# Minibinder variants against N-acetylmuramoyl-L-alanine amidase

The target is N-acetylmuramoyl-L-alanine amidase.

Target sequence: MSSRPINLIVIHCAATPNGRRTTVEDVNAWHRERGFRRSPEFRARQNPSLDAIGYHFFIQINGAIATGRHLDEIGAHVQGYNQKSIGVCMAGTDKFSTAQWDTLRGNVRLLMEMYPEARVVGHRDLPKVAKSCPGFNVADWLRGDMEPLAGHEFEVNRA

Starting binder sequence: MRDLEIEIEGNPSYPYGETLVILKEFDPKSGRFKALAKMLFSEEIIKDIIKKIKAKGAKQVSKNRYLFIR

Predicted complex (target, then binder):
Amino acid sequence: MSSRPINLIVIHCAATPNGRRTTVEDVNAWHRERGFRRSPEFRARQNPSLDAIGYHFFIQINGAIATGRHLDEIGAHVQGYNQKSIGVCMAGTDKFSTAQWDTLRGNVRLLMEMYPEARVVGHRDLPKVAKSCPGFNVADWLRGDMEPLAGHEFEVNRA
Amino acid sequence: MRDLEIEIEGNPSYPYGETLVILKEFDPKSGRFKALAKMLFSEEIIKDIIKKIKAKGAKQVSKNRYLFIR
């Protein structure tokens, strides 16, 4: 199997309200509306019902992680940087559940072992990006041993 | 960084080619591995994952378990 070289792991948020239930199918529909389309070859190999999603992984508010694009499939998540990157997205804006933080840590740890040349960055850390995505400082998260960042964790039951 | 265990688990109730990858991290407070994530991958991806983690130095400690000592 031929693997594409990976030098970036890019962390995103979906820019949805914190705590709103969002599925990988919702994200796929929004990306379809933006005009994103996956190649028929890669759709046949992974997630044929997801015709548009630009991310490789999506982490829902309960911590469940869905696959999106195949790891060898070029993503559609950062213009100018899709060719050699993996896109990991969490539902929310700037606060994420404890379960989401655990899943992100596990997923990113696996990806770092698979792609030792890759840097882990947030979407906003890339050049010419005028966004706050993923809503937290990824460098601080890495420095803190990938534990949930203070001020960026939410409680499932607020009432 | 803490020790990382990758466990690869087939499940008869999954459709063809789906395999569960369980990521665990050693927790020195409890002295046990704590599960962080469970991900479903196609068999094609599992073979690539295994190839890559072995190339990075993971040691196979049982039929379906790989360990990074960090």

All structures and binding effects described here are computed by a structure prediction model, not measured at the bench.

## Round 1: K38M/K52Y

K38M/K52Y is predicted to destabilize the complex severely relative to the starting design, which remains the baseline. In that design, binder K38 on strand 3 grazes target I65, and K52 on helix 1 rests against target M114. The variant cannot be placed reliably on the target, so contacts cannot show which edit does the damage.

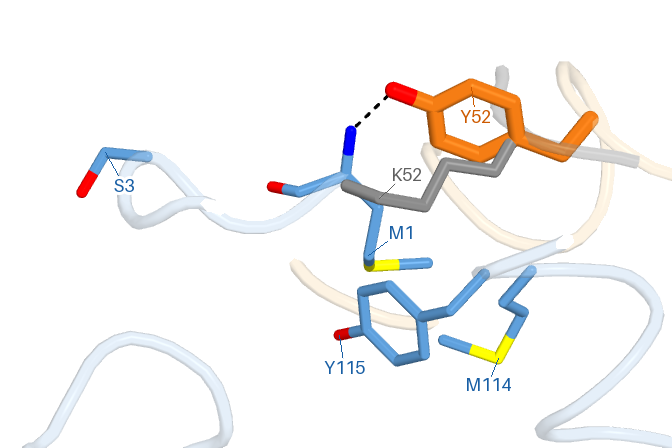
K52Y near target M1, S3, M114 and Y115, with the old side chain in gray, the new one in orange and target residues in blue. These views use one predicted model apiece and draw its polar contacts as dashes; the description keeps to bonds found in a majority of the models.

## Round 2: L36A/F41R/D48V

Together, L36A/F41R/D48V are predicted to weaken binding greatly, and all are dropped. On the baseline's strand 3, L36 covers target R105 and G106, and F41 lies against target F57 and T67. D48, on helix 1, only brushes target M114. The variant has no dependable bound structure. Shrinking one nonpolar contact and charging another could explain the loss, but no edit is isolated.

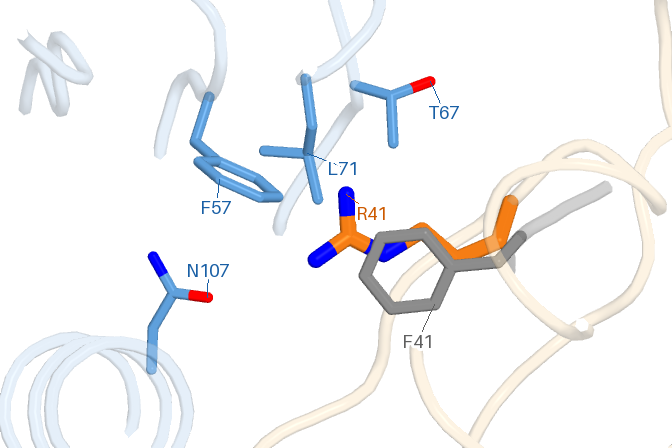
F41R with target F57, T67, L71 and N107.

## Round 3: K56Q

K56Q is predicted to strengthen binding and becomes the baseline. The lysine, on helix 1, forms a salt bridge with target E113, whereas the glutamine lies against target P116. Binder I6 also gains contact with target L110. Binder R70 already pairs with target E113, which may make the lysine's charge dispensable.

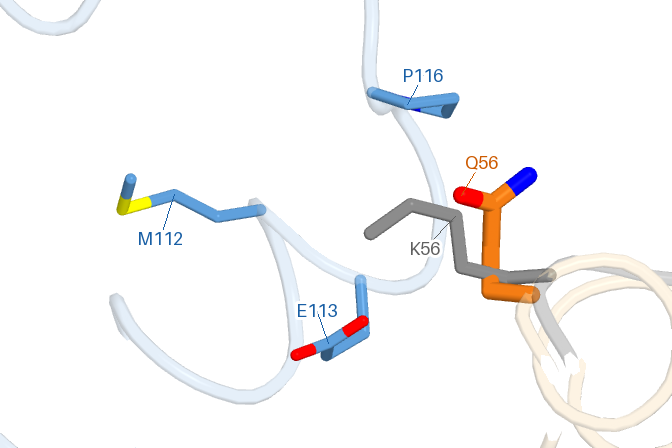
K56Q beside target M112, E113 and P116.

## Round 4: R2N

R2N is predicted to leave binding essentially unchanged and is not kept. Asparagine removes a positive charge from this binder loop near target R105 and preserves the backbone hydrogen bond to target R109. Any relief of repulsion may be offset elsewhere: binder I6 leaves target L110, and binder L40 loses its backbone hydrogen bond to target T67.

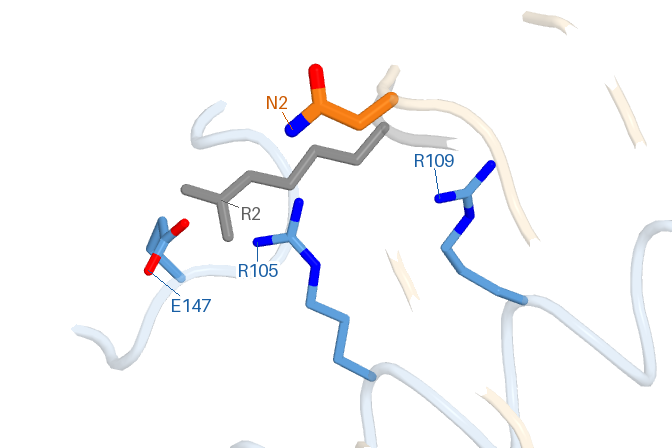
R2N with target R105, R109 and E147.

## Round 5: F41R/E44D/K52E

F41R/E44D/K52E is predicted to destabilize the complex sharply, so the baseline stands. There, binder F41 sits among target F57, T67 and L71. On helix 1, E44 forms a salt bridge with target R45 and a hydrogen bond with target H70, while K52 hydrogen-bonds to target S3 and lies along target M114 and Y115.

No trustworthy placement emerges for the variant. A charge replacing the ring, the shorter reach of aspartate and the charge reversal could each contribute.

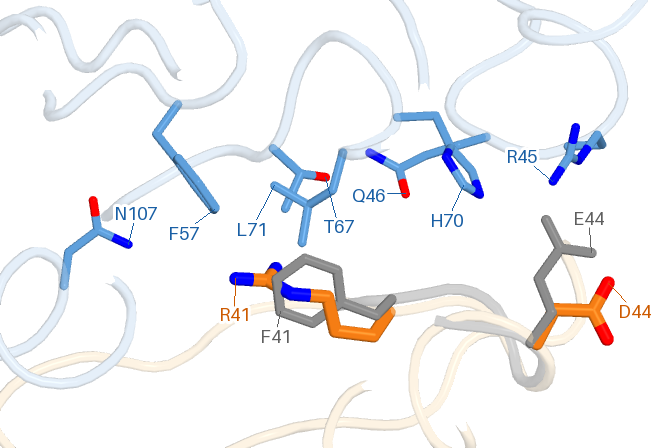
F41R and E44D, with the variant laid onto the baseline's pose, near target R45, F57, T67, H70 and L71.

## Round 6: L23Q/E25S/L36N

The combination L23Q/E25S/L36N is predicted to weaken binding by a large margin and is discarded. On strand 2, Q23 keeps the leucine's contact with target G106 but loses target L110, and S25 gives up the salt bridges to target R105 and R109. Binder N36 retains its backbone hydrogen bond to target T103 but sheds the packing around it. Binder R70 also parts from target E113. The combined loss of nonpolar cover and charge pairing is the likely cause.

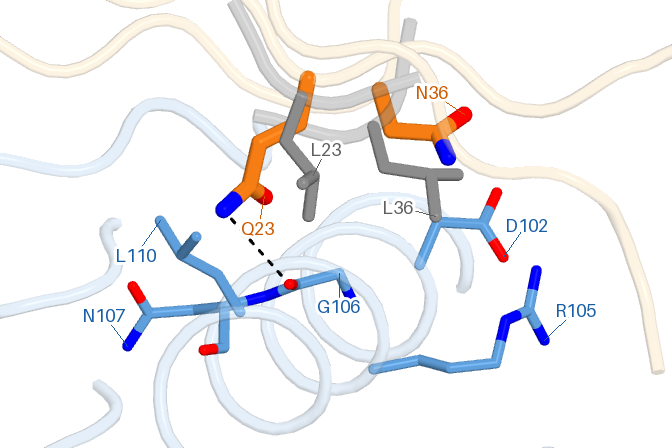
L36N and L23Q facing target D102, R105, G106, N107 and L110.

## Round 7: M1K/K52Y

M1K/K52Y is predicted to destabilize the complex strongly, and neither edit is kept. At the binder's N-terminus, methionine leans on target R109, which lysine hardly reaches. Binder Y52 holds target S3 and M114 but loses Y115. Farther away, binder L36 lifts off target R105 and G106, and binder E44 loses its hydrogen bond to target H70. K52Y now features in two large losses, which casts suspicion on the bulky ring without isolating it.

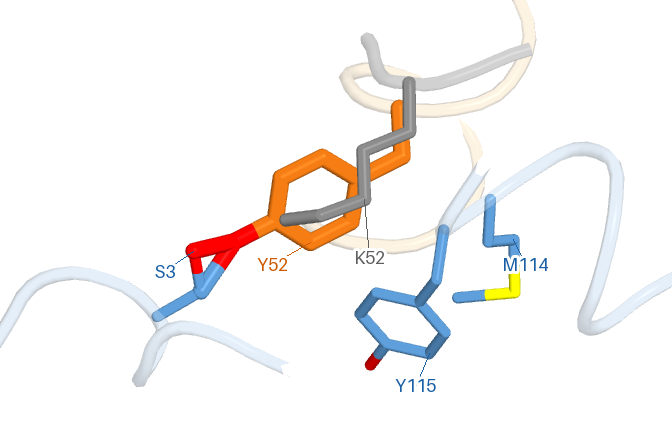
K52Y beside target S3, M114 and Y115.

## Round 8: F68L

The single edit F68L is predicted to strengthen binding greatly and enters the baseline. Both side chains reach from strand 5 to target E113, and elsewhere binder I6 loses target L110. These contacts do not explain the gain. One possibility is that the rigid aromatic ring fits here less easily than a smaller side chain.

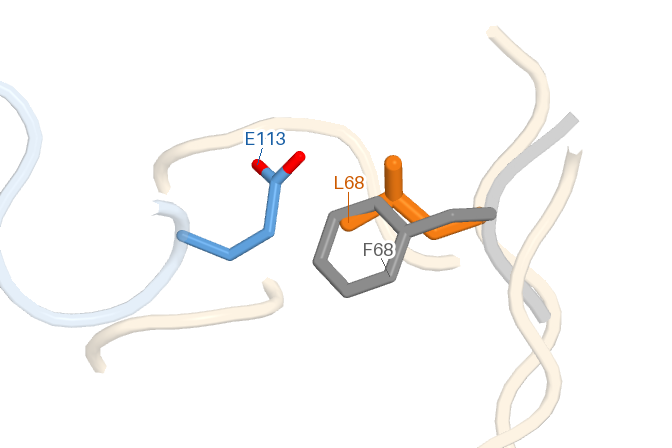
F68L next to target E113.

## Round 9: L23N

L23N is predicted to weaken binding, so leucine stays. From strand 2, it covers G106 and L110 on a target helix, and asparagine trades that packing for a hydrogen bond to the backbone of target G106. Glycine has no side chain and leaves a shallow hollow on a helix, which a nonpolar group probably fills better than an amide that must shed water.

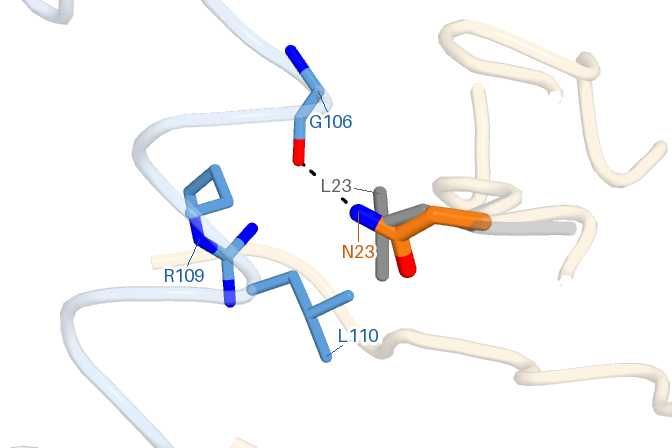
L23N facing target G106, R109 and L110.

## Round 10: K52A

With K52A, predicted stability is about the same, and the baseline keeps its lysine. Alanine still touches target M114 but loses target S3 and Y115, while binder D48 comes near the like-charged target D72. The lysine's extra contacts appear to matter little, so their removal alone is unlikely to explain the earlier losses involving this position.

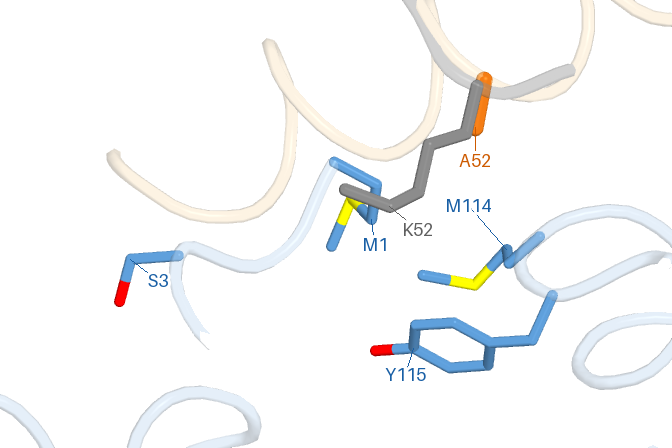
K52A with target M1, S3, M114 and Y115.

## Round 11: M39I/K47E

M39I/K47E is predicted to stabilize the complex, and both edits carry forward. On strand 3, isoleucine keeps methionine's contacts with target F57 and I65 but not L110, which binder F41 now reaches. Position 47, on helix 1, has no lasting target contact in either form. Binder A37 gains packing against target T103 and binder S42 a hydrogen bond to target Q46, while binder L40 loses its bond to target T67. Beta-branched isoleucine suits a strand and may help seat it, but its share cannot be separated from that of K47E.

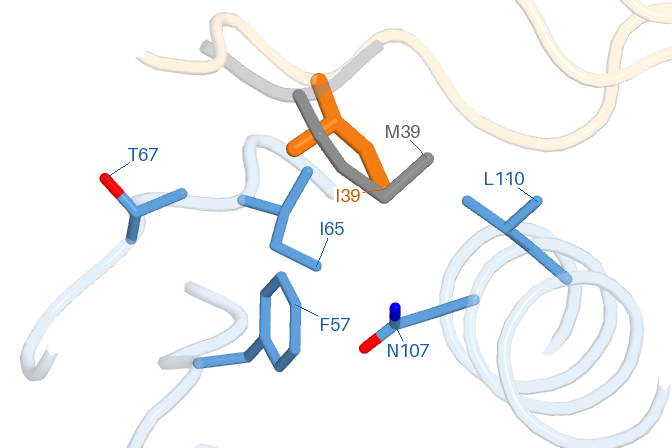
M39I among target F57, I65, T67, N107 and L110.

## Round 12: E5L

E5L is predicted to have little effect on binding and is set aside. Neither glutamate nor leucine engages the target from this strand 1 position, which plausibly explains the indifference to charge.

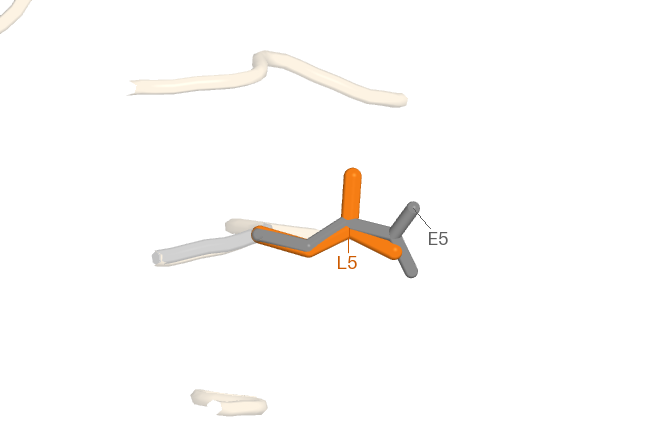
E5L, with no target residue close enough to be drawn.

## Round 13: E5L/G10R/L23V

E5L/G10R/L23V is predicted to strengthen binding and becomes the baseline. Binder position 5 and loop position 10 make no steady target contact before or after, and V23 covers target G106 and L110 as leucine does. In a binder loop, Y16 now meets target P48 and S49, and E18 hydrogen-bonds to the backbone of target N47. Binder F41 loses target L110.

The added loop contacts may account for the gain. Since E5L alone is neutral, G10R, L23V or some combination is the likelier source.

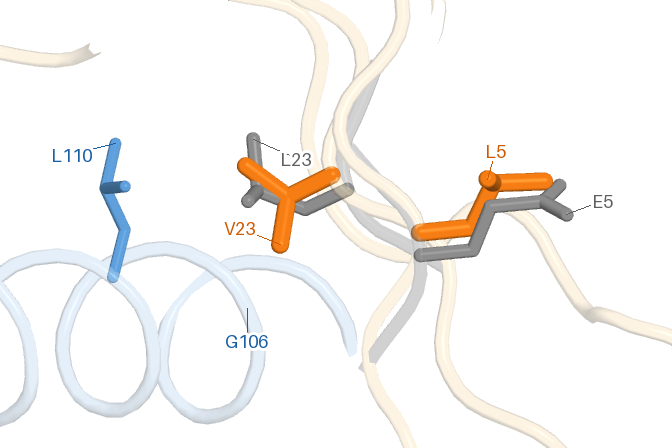
L23V and E5L, shown with target G106 and L110.

## Round 14: L36K

Predicted binding holds level with L36K, which is not adopted. The lysine gives up leucine's packing against target R105 and G106, keeps backbone hydrogen bonding to target T103 and forms a salt bridge with target D102. Binder K34 loses its own bridge to that aspartate, so one lysine seems to substitute for the other.

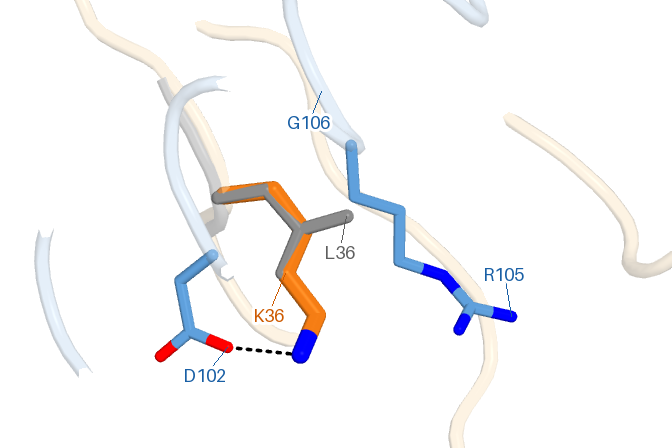
L36K beside target D102, R105 and G106.

## Round 15: K51R

K51R is predicted neither to stabilize nor to destabilize the complex appreciably, and the baseline stands. The swap conserves the charge at a helix 1 position where neither side chain holds on to the target.

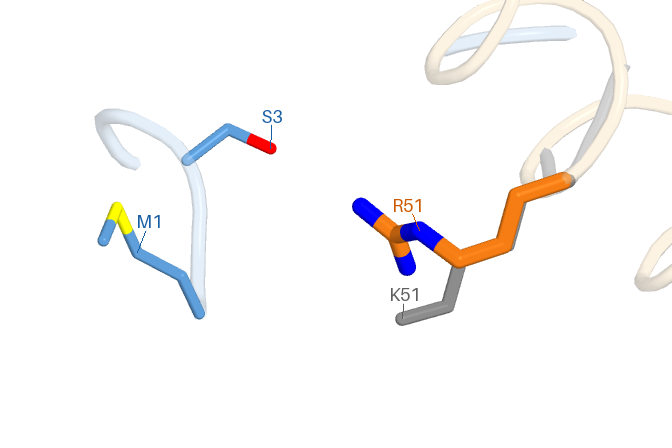
K51R with target M1 and S3.

## Round 16: L68E

L68E leaves predicted binding about where it is and is not retained. Leucine's packing against target E113 gives way to two neighboring negative charges. Meanwhile, binder L4 and Q56 gain contact with target E113, and binder F41 regains target L110, perhaps compensating. This tolerance suggests that F68L helps more by removing the ring than by supplying leucine.

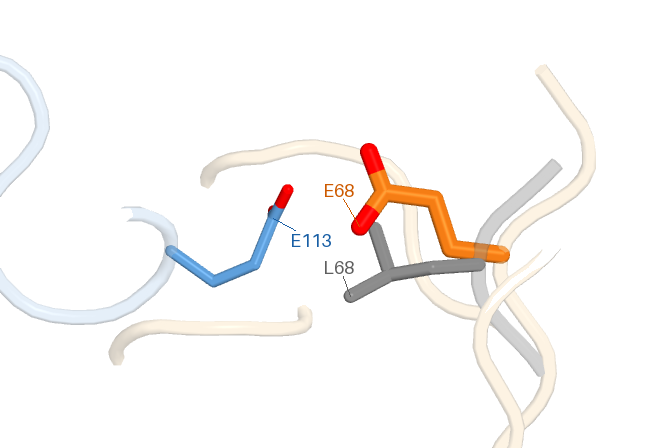
L68E next to target E113.

## Round 17: M1W

M1W is predicted to make no real difference to stability, so methionine stays. Tryptophan preserves the binder terminus's contacts with target R109 and M112 and extends to target D145 and M146. The wider footprint may count for little because chain ends tend to be mobile.

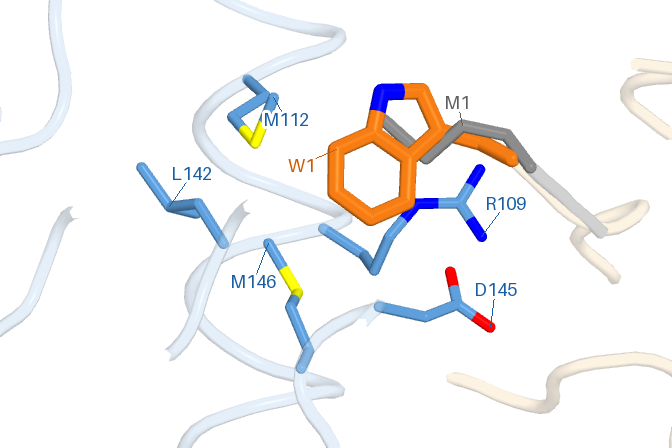
Binder M1W among target R109, M112, L142, D145 and M146.

## Final design

The best design is the round 13 variant. Its edits, E5L/G10R/L23V/M39I/K47E/K56Q/F68L, are together predicted to strengthen binding greatly over the start, and its interface is modelled with confidence.

Final sequence: MRDLLIEIERNPSYPYGETLVIVKEFDPKSGRFKALAKILFSEEIIEDIIKKIKAQGAKQVSKNRYLLIR

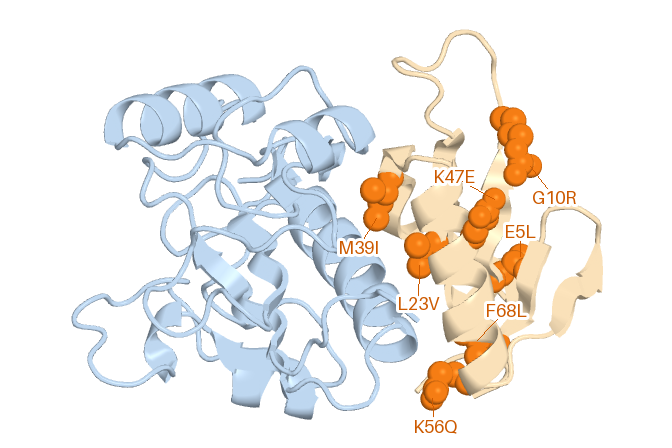
The whole final complex, with the target in pale blue, the binder in pale orange and side chains that differ from the start as orange spheres.

## What this target wants from a binder

The predictions favor a nonpolar center: leucine or valine at binder position 23 over target G106 and L110, binder I39 and F41 against target F57, I65 and T67, and binder I49 against target L110 and M114. Around it, the favored design pairs charges: binder E25 with target R105 and R109, E44 with target R45, K34 with target D102, and R70 with target E113. Binder Y16, E18 and S42 extend the interface along target R45 to S49. Most of these roles rest on modelled contacts or combined edits.

The clearest single preferences are leucine over phenylalanine at binder position 68, where glutamate is also tolerated, and glutamine over lysine at 56. Position 36 accepts leucine or lysine, 52 accepts lysine or alanine, and the single edits at 1, 2, 5 and 51 change little.

The predictions argue against a polar amide at binder position 23 and phenylalanine at 68. With less certainty, because they appear only in combinations, they also disfavor arginine at 41, tyrosine or glutamate at 52, alanine or asparagine at 36, and shorter replacements for the glutamates at 25 and 44.